# Fitting a nanobody to the charged surface of a DUF3806 protein

A surface of mixed charge poses a difficult chemical problem. Every charged group that a binder covers loses some of its water, and a side chain that attracts one neighbour may repel the next. The target here, a DUF3806 domain-containing protein from Variovorax, presents such a site: a basic helical patch with acidic residues around it. The structures and effects described here come from a structure prediction model, not from measurement, and real binding may differ.

Target sequence: MDRQRAHVAALLQKHRPGHRFQRSPADFAELQSLVDAHVVQNMDTWGLQALGVVFGDALQAANAPLAWCEVTDEFGTDPTLRVGSTSYQVNALTMISKRIERGETVDVLDLANHVKQSVAQATGGKQ

Starting nanobody: QVQLQESGGGLVQAGGSLRLSCAASGTISSLDTDGWYRQAPGKQREWVAGITIGGRAYYADFVKGRFTISRDNAKNTVFLQMNSLKPEDTAVYYCNRENDGKRSSEDPWGKGTQVTVSS

Folding the sequences together gives this model.
Amino acid sequence: MDRQRAHVAALLQKHRPGHRFQRSPADFAELQSLVDAHVVQNMDTWGLQALGVVFGDALQAANAPLAWCEVTDEFGTDPTLRVGSTSYQVNALTMISKRIERGETVDVLDLANHVKQSVAQATGGKQ
Amino acid sequence: QVQLQESGGGLVQAGGSLRLSCAASGTISSLDTDGWYRQAPGKQREWVAGITIGGRAYYADFVKGRFTISRDNAKNTVFLQMNSLKPEDTAVYYCNRENDGKRSSEDPWGKGTQVTVSS
């Protein structure tokens, strides 16, 4: 994931000089700017999932119970955001990439709001 | 485990209207996003419209202004109101429900409903 974080940081620096990711909710707007400008090609799965890594970092910062974990199953091992010992998880790596690859419109803040609502439900309404 | 069933397709004259329905079984999740796609003969499947659980709607540029996606959460049903239909809208229309909490799992597709627009 660190190589993907570095890649997206370089894309942002090139696209919007002086802007940087802060691993905070402010990053949702910076990600939206990269998505809107189509700086990652639709066929570049690695680059599109790199947007997902930075998105996941911002989700973790915005939702205190969320943390990156590695999850292994019959499909392999992937970094996944989870709420502690609960069964809650969200696949942040692919949330942006699968929508772009399918030709869907992506609203990064709207995706983040859906995650916030689902985390609140999974934790009994606590923030 | 979610099953999707499209309906409402048919034959219509150019300029006419149709309302497509996608009835889903199972429990709707706050991580679900519903979408409509279409595939014309000899072409790739393309996204038409999407709607989030919160009701925010998105449209492909080619159908914006003519189609409206909506959801009835009580009936677990998603609709596509199609107005001002053109012959180029002729295709099989599919619905799909995306869930962002599942890892590398198959998201369900409906069987599709044929829309035919005559000139």

Residues are numbered sequentially along each chain, not by an antibody scheme. At the start, the binder's CDR3 loop sets E98 and D100 against the target's basic K98, R99 and R102, while binder R103 pairs with target D73 and D78. Binder framework residues Y37 and W47 cover the target from R102 to T105. Each variant is compared with the parent sequence, the best design so far.

## D100T

Replacing aspartate with threonine at CDR3 position 100 is predicted to weaken binding sharply. In the parent sequence, D100 forms salt bridges with target K98 and R99, rests against target M95, and shares a backbone hydrogen bond with target N91. Threonine is neutral and branches close to the backbone, so it may both forfeit the attraction and distort the loop. The model cannot place this variant reliably, and it is dropped.

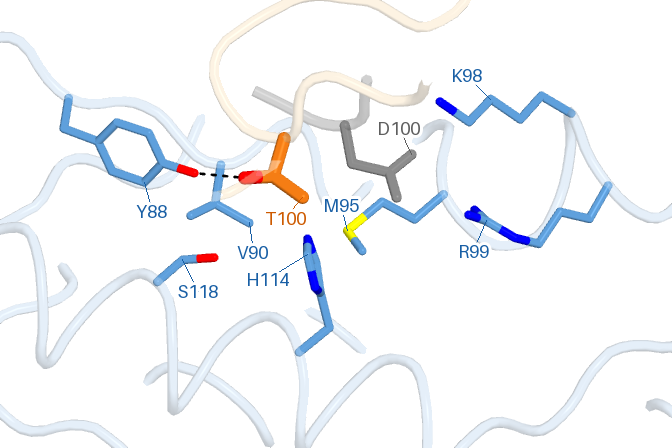
D100T near target M95, K98 and R99, with the old side chain gray, the new one orange and target residues blue. Only one of the repeated predictions is pictured each time, with dashes for its possible hydrogen bonds; a bond that most other predictions lack is treated as absent in the text.

## I53R and Y58L

Together, the CDR2 mutations I53R and Y58L are expected to reduce affinity greatly. Binder I53 only grazes target H114, while binder Y58 hydrogen-bonds to target D110. Arginine adds length and charge, and leucine lacks a hydroxyl. No dependable complex emerges, so neither mutation can be singled out, and both are discarded.

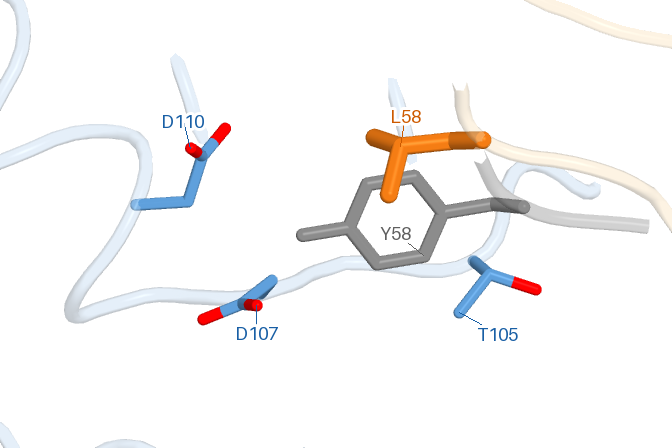
Y58L beside target T105, D107 and D110.

## N96D

N96D, at the base of CDR3, is predicted to weaken binding severely and is not kept. The asparagine hydrogen-bonds to target R102. An aspartate might seem a natural partner for that arginine, yet the variant has no well-defined binding mode. The contacts do not explain this, though another acid may be costly where binder E98 and target E104 already lie near R102.

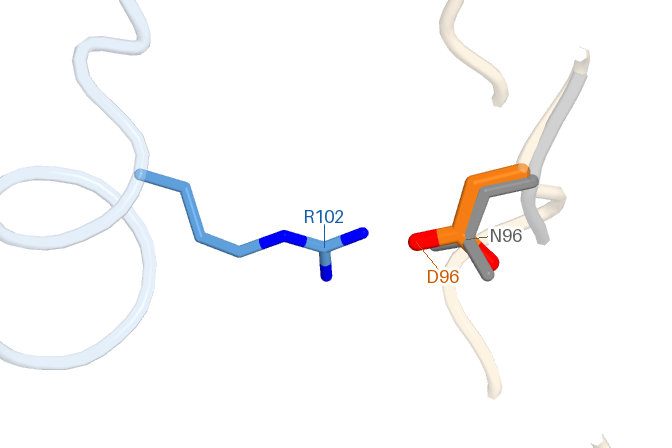
N96D near target R102, with the variant laid onto the earlier design's pose.

## D100G

Glycine at binder position 100 is expected to reduce affinity markedly. D100G removes the carboxylate that pairs with target K98 and R99, along with the side-chain bulk beside target M95, and the binder's placement becomes uncertain. Since threonine and glycine differ in shape but fare alike, lost charge is the likeliest shared cause. D100 stays.

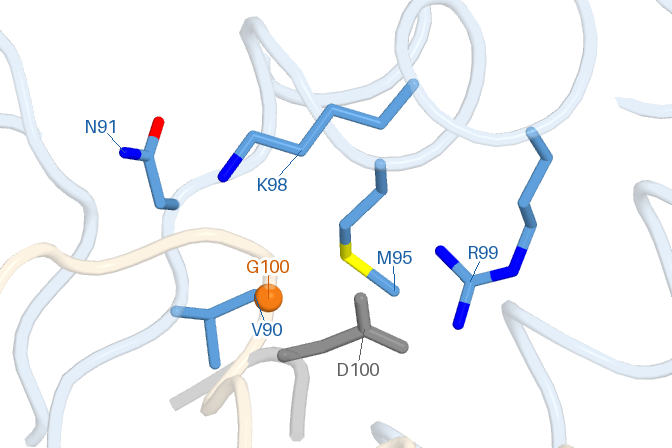
D100G among target N91, M95, K98 and R99.

## S105Y

The CDR3 mutation S105Y is predicted to strengthen binding. Serine makes no lasting contact, whereas tyrosine reaches target F75, a loop residue whose ring offers a nonpolar surface. Elsewhere, binder S30 gains a hydrogen bond to target S118 and binder E98 settles against target R102, while binder T52 leaves target H114. The benefit may come from the aromatic contact or from this wider adjustment. The variant becomes the parent sequence.

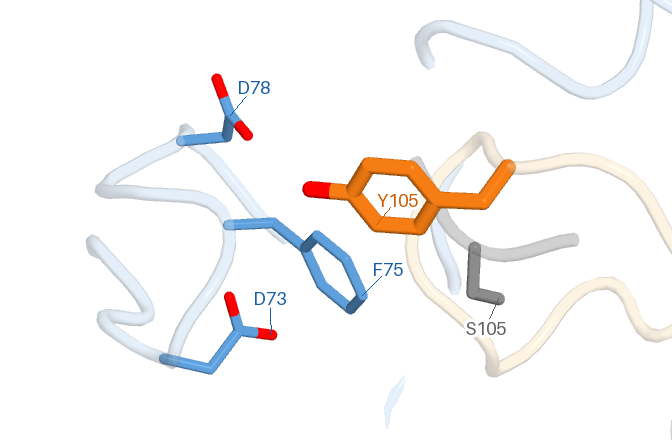
S105Y near target D73, F75 and D78, with the old binder laid onto the new pose.

## G101L

With G101L in CDR3, binding is predicted to weaken drastically. The glycine backbone hydrogen-bonds to target Q89, so the loop runs very close to the target here. Leucine probably lacks room or cannot adopt the same backbone shape, although the model offers no trustworthy complex in which to check. The glycine is retained.

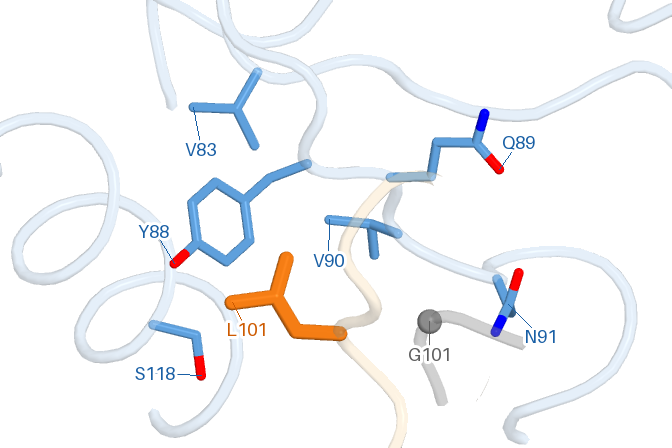
G101L beside target Y88, Q89, V90 and N91.

## E98I

Exchanging the binder's E98 for isoleucine is expected to enhance affinity. In the parent sequence, this CDR3 glutamate forms salt bridges with target R99 and R102 but also sits near the like charge of target E104. Isoleucine instead lies against the two arginines, whose long side chains offer packing surface as well as charge. Relief from repulsion and from desolvating a carboxylate plausibly outweighs the lost bridges. E98I is carried forward, even though binder D100 loses its bridge to target K98 and binder Y105 leaves target F75.

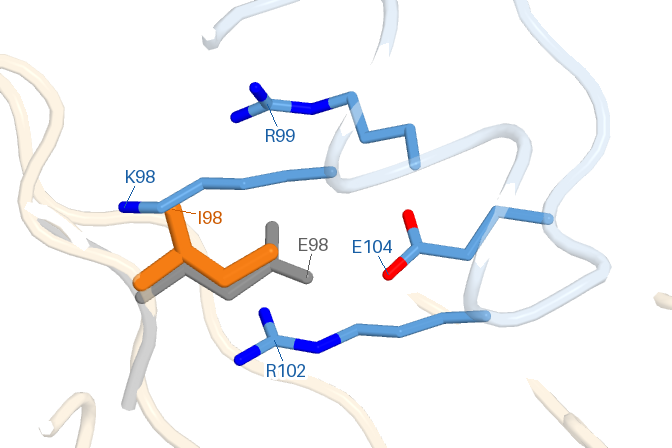
E98I facing target K98, R99, R102 and E104.

## K102S

Predicted binding is essentially unchanged by the CDR3 mutation K102S. Lysine and serine both hydrogen-bond to target N91 through the backbone, which probably explains the tolerance. New contacts from binder S104 to target K98 and from binder Y105 to target T94 bring no clear advantage, so the parent sequence stands.

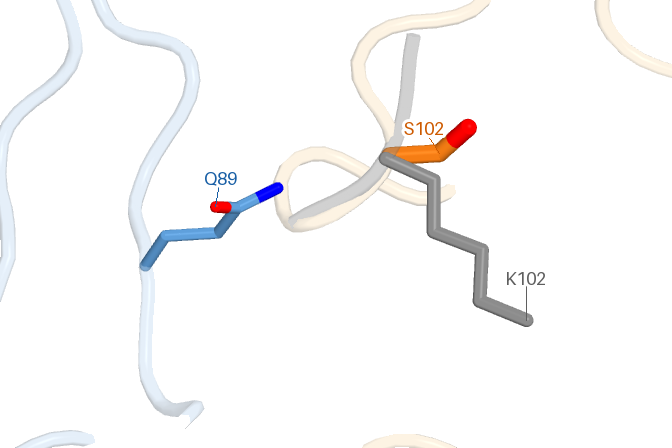
K102S near target Q89.

## I53T and Y58K

The CDR2 pair I53T and Y58K is predicted to strengthen binding. Binder Y58 by now only brushes target E104 and T105, whereas lysine lies along target D107 and D110 and forms a salt bridge with the former. Binder T53 makes no persistent contact, giving up isoleucine's faint touch on target H114. That histidine gains contacts with binder L31 and T52, while binder Y37 loses its hydrogen bond to target E104. Lysine suits this acidic patch, but the gain cannot be assigned to either mutation alone. Both enter the parent sequence.

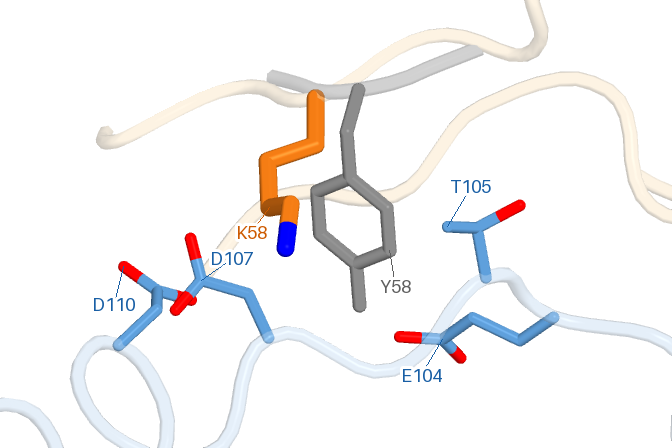
Y58K near target E104, T105, D107 and D110.

## S104W

S104W in CDR3 is expected to leave affinity about the same. Serine touches target F75 and makes a backbone hydrogen bond to target K98, while tryptophan keeps only the F75 contact. The larger ring apparently offers no net benefit and is not adopted.

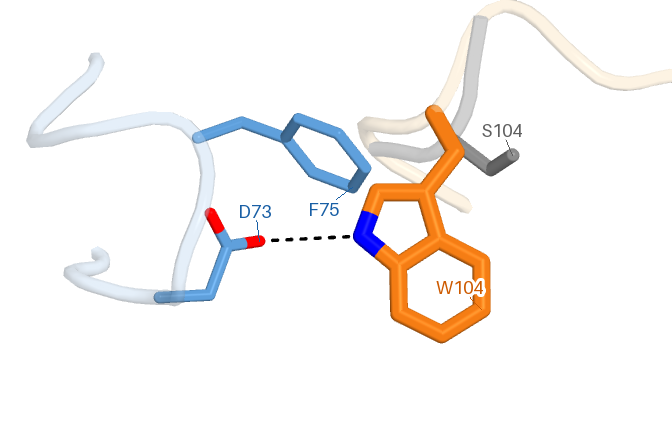
S104W beside target D73 and F75.

## Y105G

Removing the binder's tyrosine side chain through Y105G has little predicted effect on binding. In the current parent sequence, Y105 merely skims target Q49 and T94, and glycine just reaches target F75. The ring seems to have little left to contribute, and the parent sequence is unchanged.

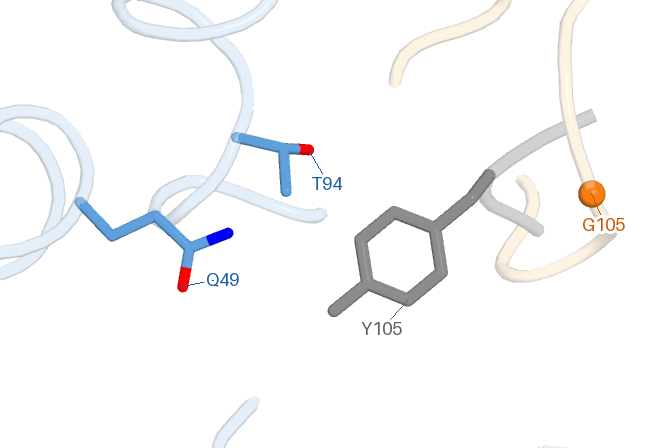
Y105G near target Q49 and T94.

## Y105S

The reversion Y105S is expected neither to enhance nor to reduce affinity appreciably. Tyrosine's glancing contacts with target Q49 and T94 give way to a serine with no regular partner. Y105 stays, but its earlier advantage seems to have faded, perhaps when it left target F75. A mutation's value can depend on the sequence around it.

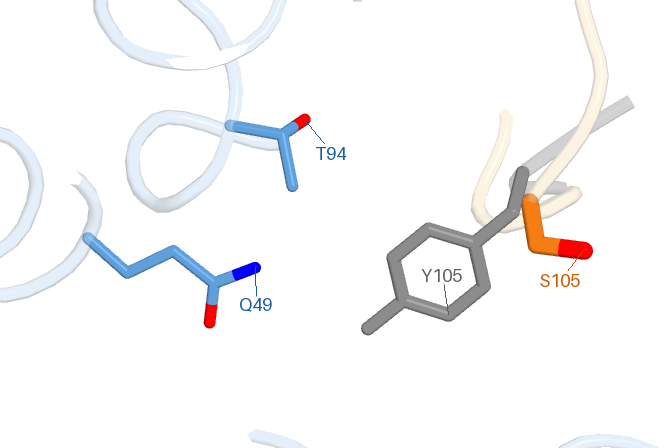
Y105S near target Q49 and T94.

## K58T and Y105G

Combining K58T with Y105G leaves predicted binding about level, and neither is kept. Threonine loses the salt bridge to target D107 and scarcely meets target D110, while glycine again grazes target F75. Because Y105G alone is also neutral, the bridge appears dispensable. The earlier CDR2 gain may therefore owe something to I53T or to removing the tyrosine at position 58.

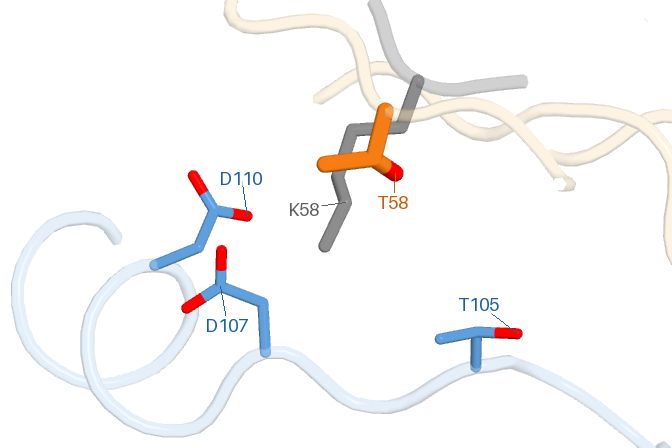
K58T beside target T105, D107 and D110.

## R103K

Affinity is expected to hold steady with R103K in CDR3. Like arginine, lysine forms salt bridges with target D73 and D78 and hydrogen-bonds to the backbone of target V71 and G76. Some packing shifts from target V71 to D73. This acidic site seems to accept either long, positive side chain, and arginine remains in place.

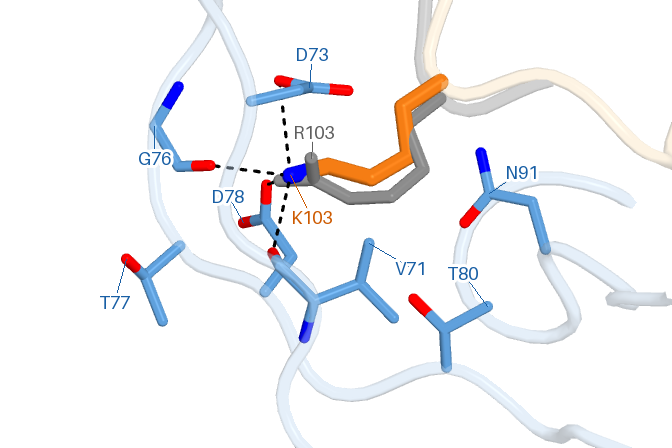
R103K among target V71, D73, G76 and D78.

## K102R and S104A

The CDR3 mutations K102R and S104A together make little difference to predicted binding. The binder's new arginine preserves the backbone hydrogen bond to target N91. Alanine loses serine's contact with target F75 and its hydrogen bond to target K98, which it now only brushes. Those contacts appear to be minor, and the parent sequence is retained.

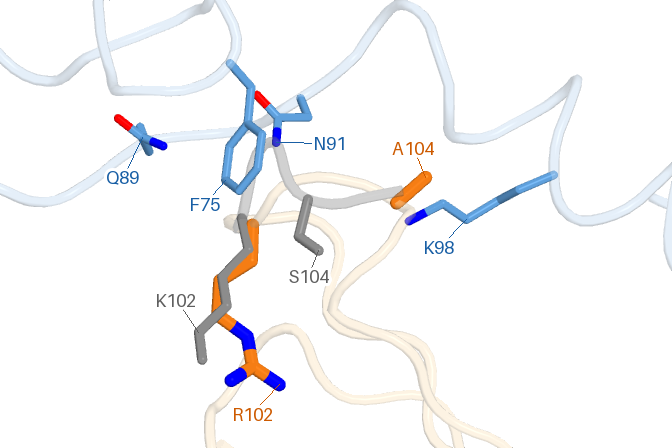
K102R and S104A near target F75, Q89, N91 and K98.

## S104R

No clear change in affinity is expected from S104R. Like tryptophan, arginine lies against target F75 but lacks the backbone hydrogen bond to target K98. Binder position 104 thus seems indifferent to added size or positive charge, and serine stays.

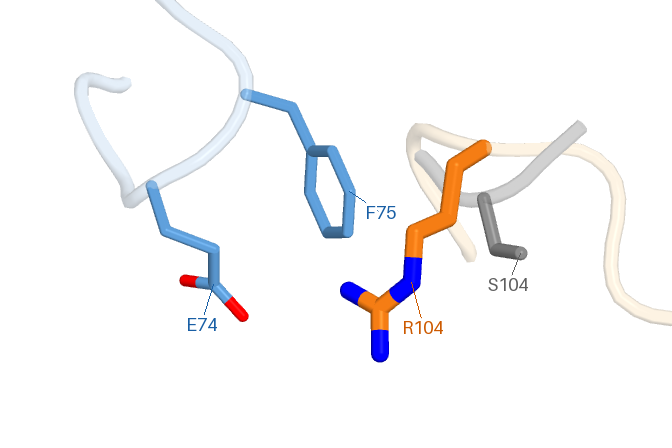
S104R beside target E74 and F75.

## L31A and I98E

L31A in CDR1, combined with the reversion I98E, is predicted to weaken binding substantially. Binder L31 nestles against target Y88 and S118 and makes a backbone hydrogen bond to target H114, while binder I98 covers target R99 and R102. The variant has no convincing placement on the target. Lost leucine packing and renewed repulsion from target E104 could both contribute, but their shares are unknown. Both mutations are rejected.

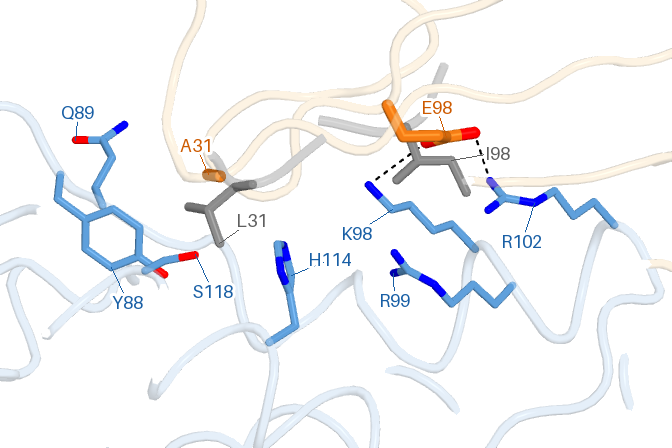
I98E and L31A with target Y88, R99, R102, H114 and S118.

## I98Y

Tyrosine in place of binder I98 is expected to give much the same affinity. It keeps the packing against target R99 and R102, extends to target K98 and E104, and hydrogen-bonds to R99 and E104. Binder Y37 trades packing on target R102 for hydrogen bonds to it and to E104, and binder W47 meets target G103, but the binder's own D107 loses a salt bridge to target K98. A richer network need not bring a net gain, and I98 is kept.

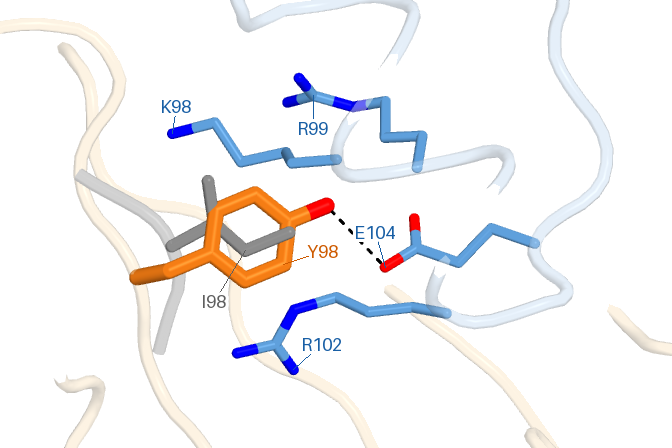
I98Y facing target K98, R99, R102 and E104.

## The design with I53T, Y58K, E98I and S105Y

The best design overall is: QVQLQESGGGLVQAGGSLRLSCAASGTISSLDTDGWYRQAPGKQREWVAGITTGGRAKYADFVKGRFTISRDNAKNTVFLQMNSLKPEDTAVYYCNRINDGKRSYEDPWGKGTQVTVSS

Together, its four mutations are predicted to strengthen binding greatly over the starting nanobody, although the model is only moderately sure of the interface.

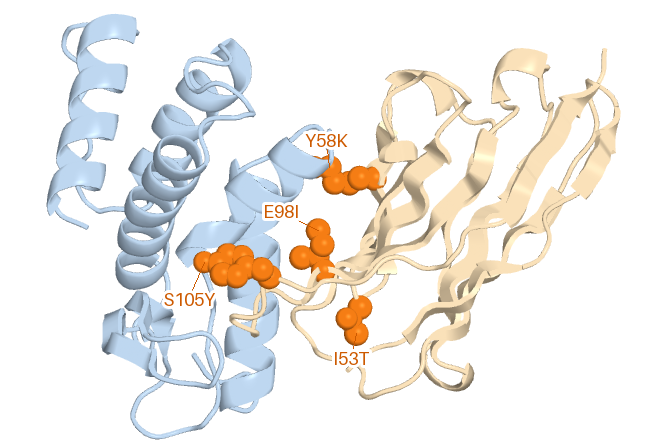
The whole final complex, with the target pale blue, the binder pale orange and the side chains that differ from the start as orange spheres.

## What this target asks of a binder

The predictions favor an interface centred on CDR3. Against the target's basic helix, they favor asparagine at binder position 96, aspartate at 100, and an uncharged packing residue such as isoleucine or tyrosine at 98. Glycine suits binder position 101, where the backbone meets target Q89, and either arginine or lysine at 103 complements target D73 and D78.

Around this core, binder Y37 and W47 cover target R102 and E104, though neither is varied. Binder L31 is worth preserving, with the caveat that it is changed only in a pair. In CDR2, the predictions favor threonine at 53 with lysine or threonine at 58. Binder positions 102, 104 and, in the final background, 105 tolerate every replacement tried.

The changes to avoid in the binder are removing the charge of D100, placing an acid at 96 or 98, adding bulk at 101, and combining I53R with Y58L. In these predictions, the basic patch rewards a precisely placed negative charge at position 100, with neutral side chains at 96 and 98.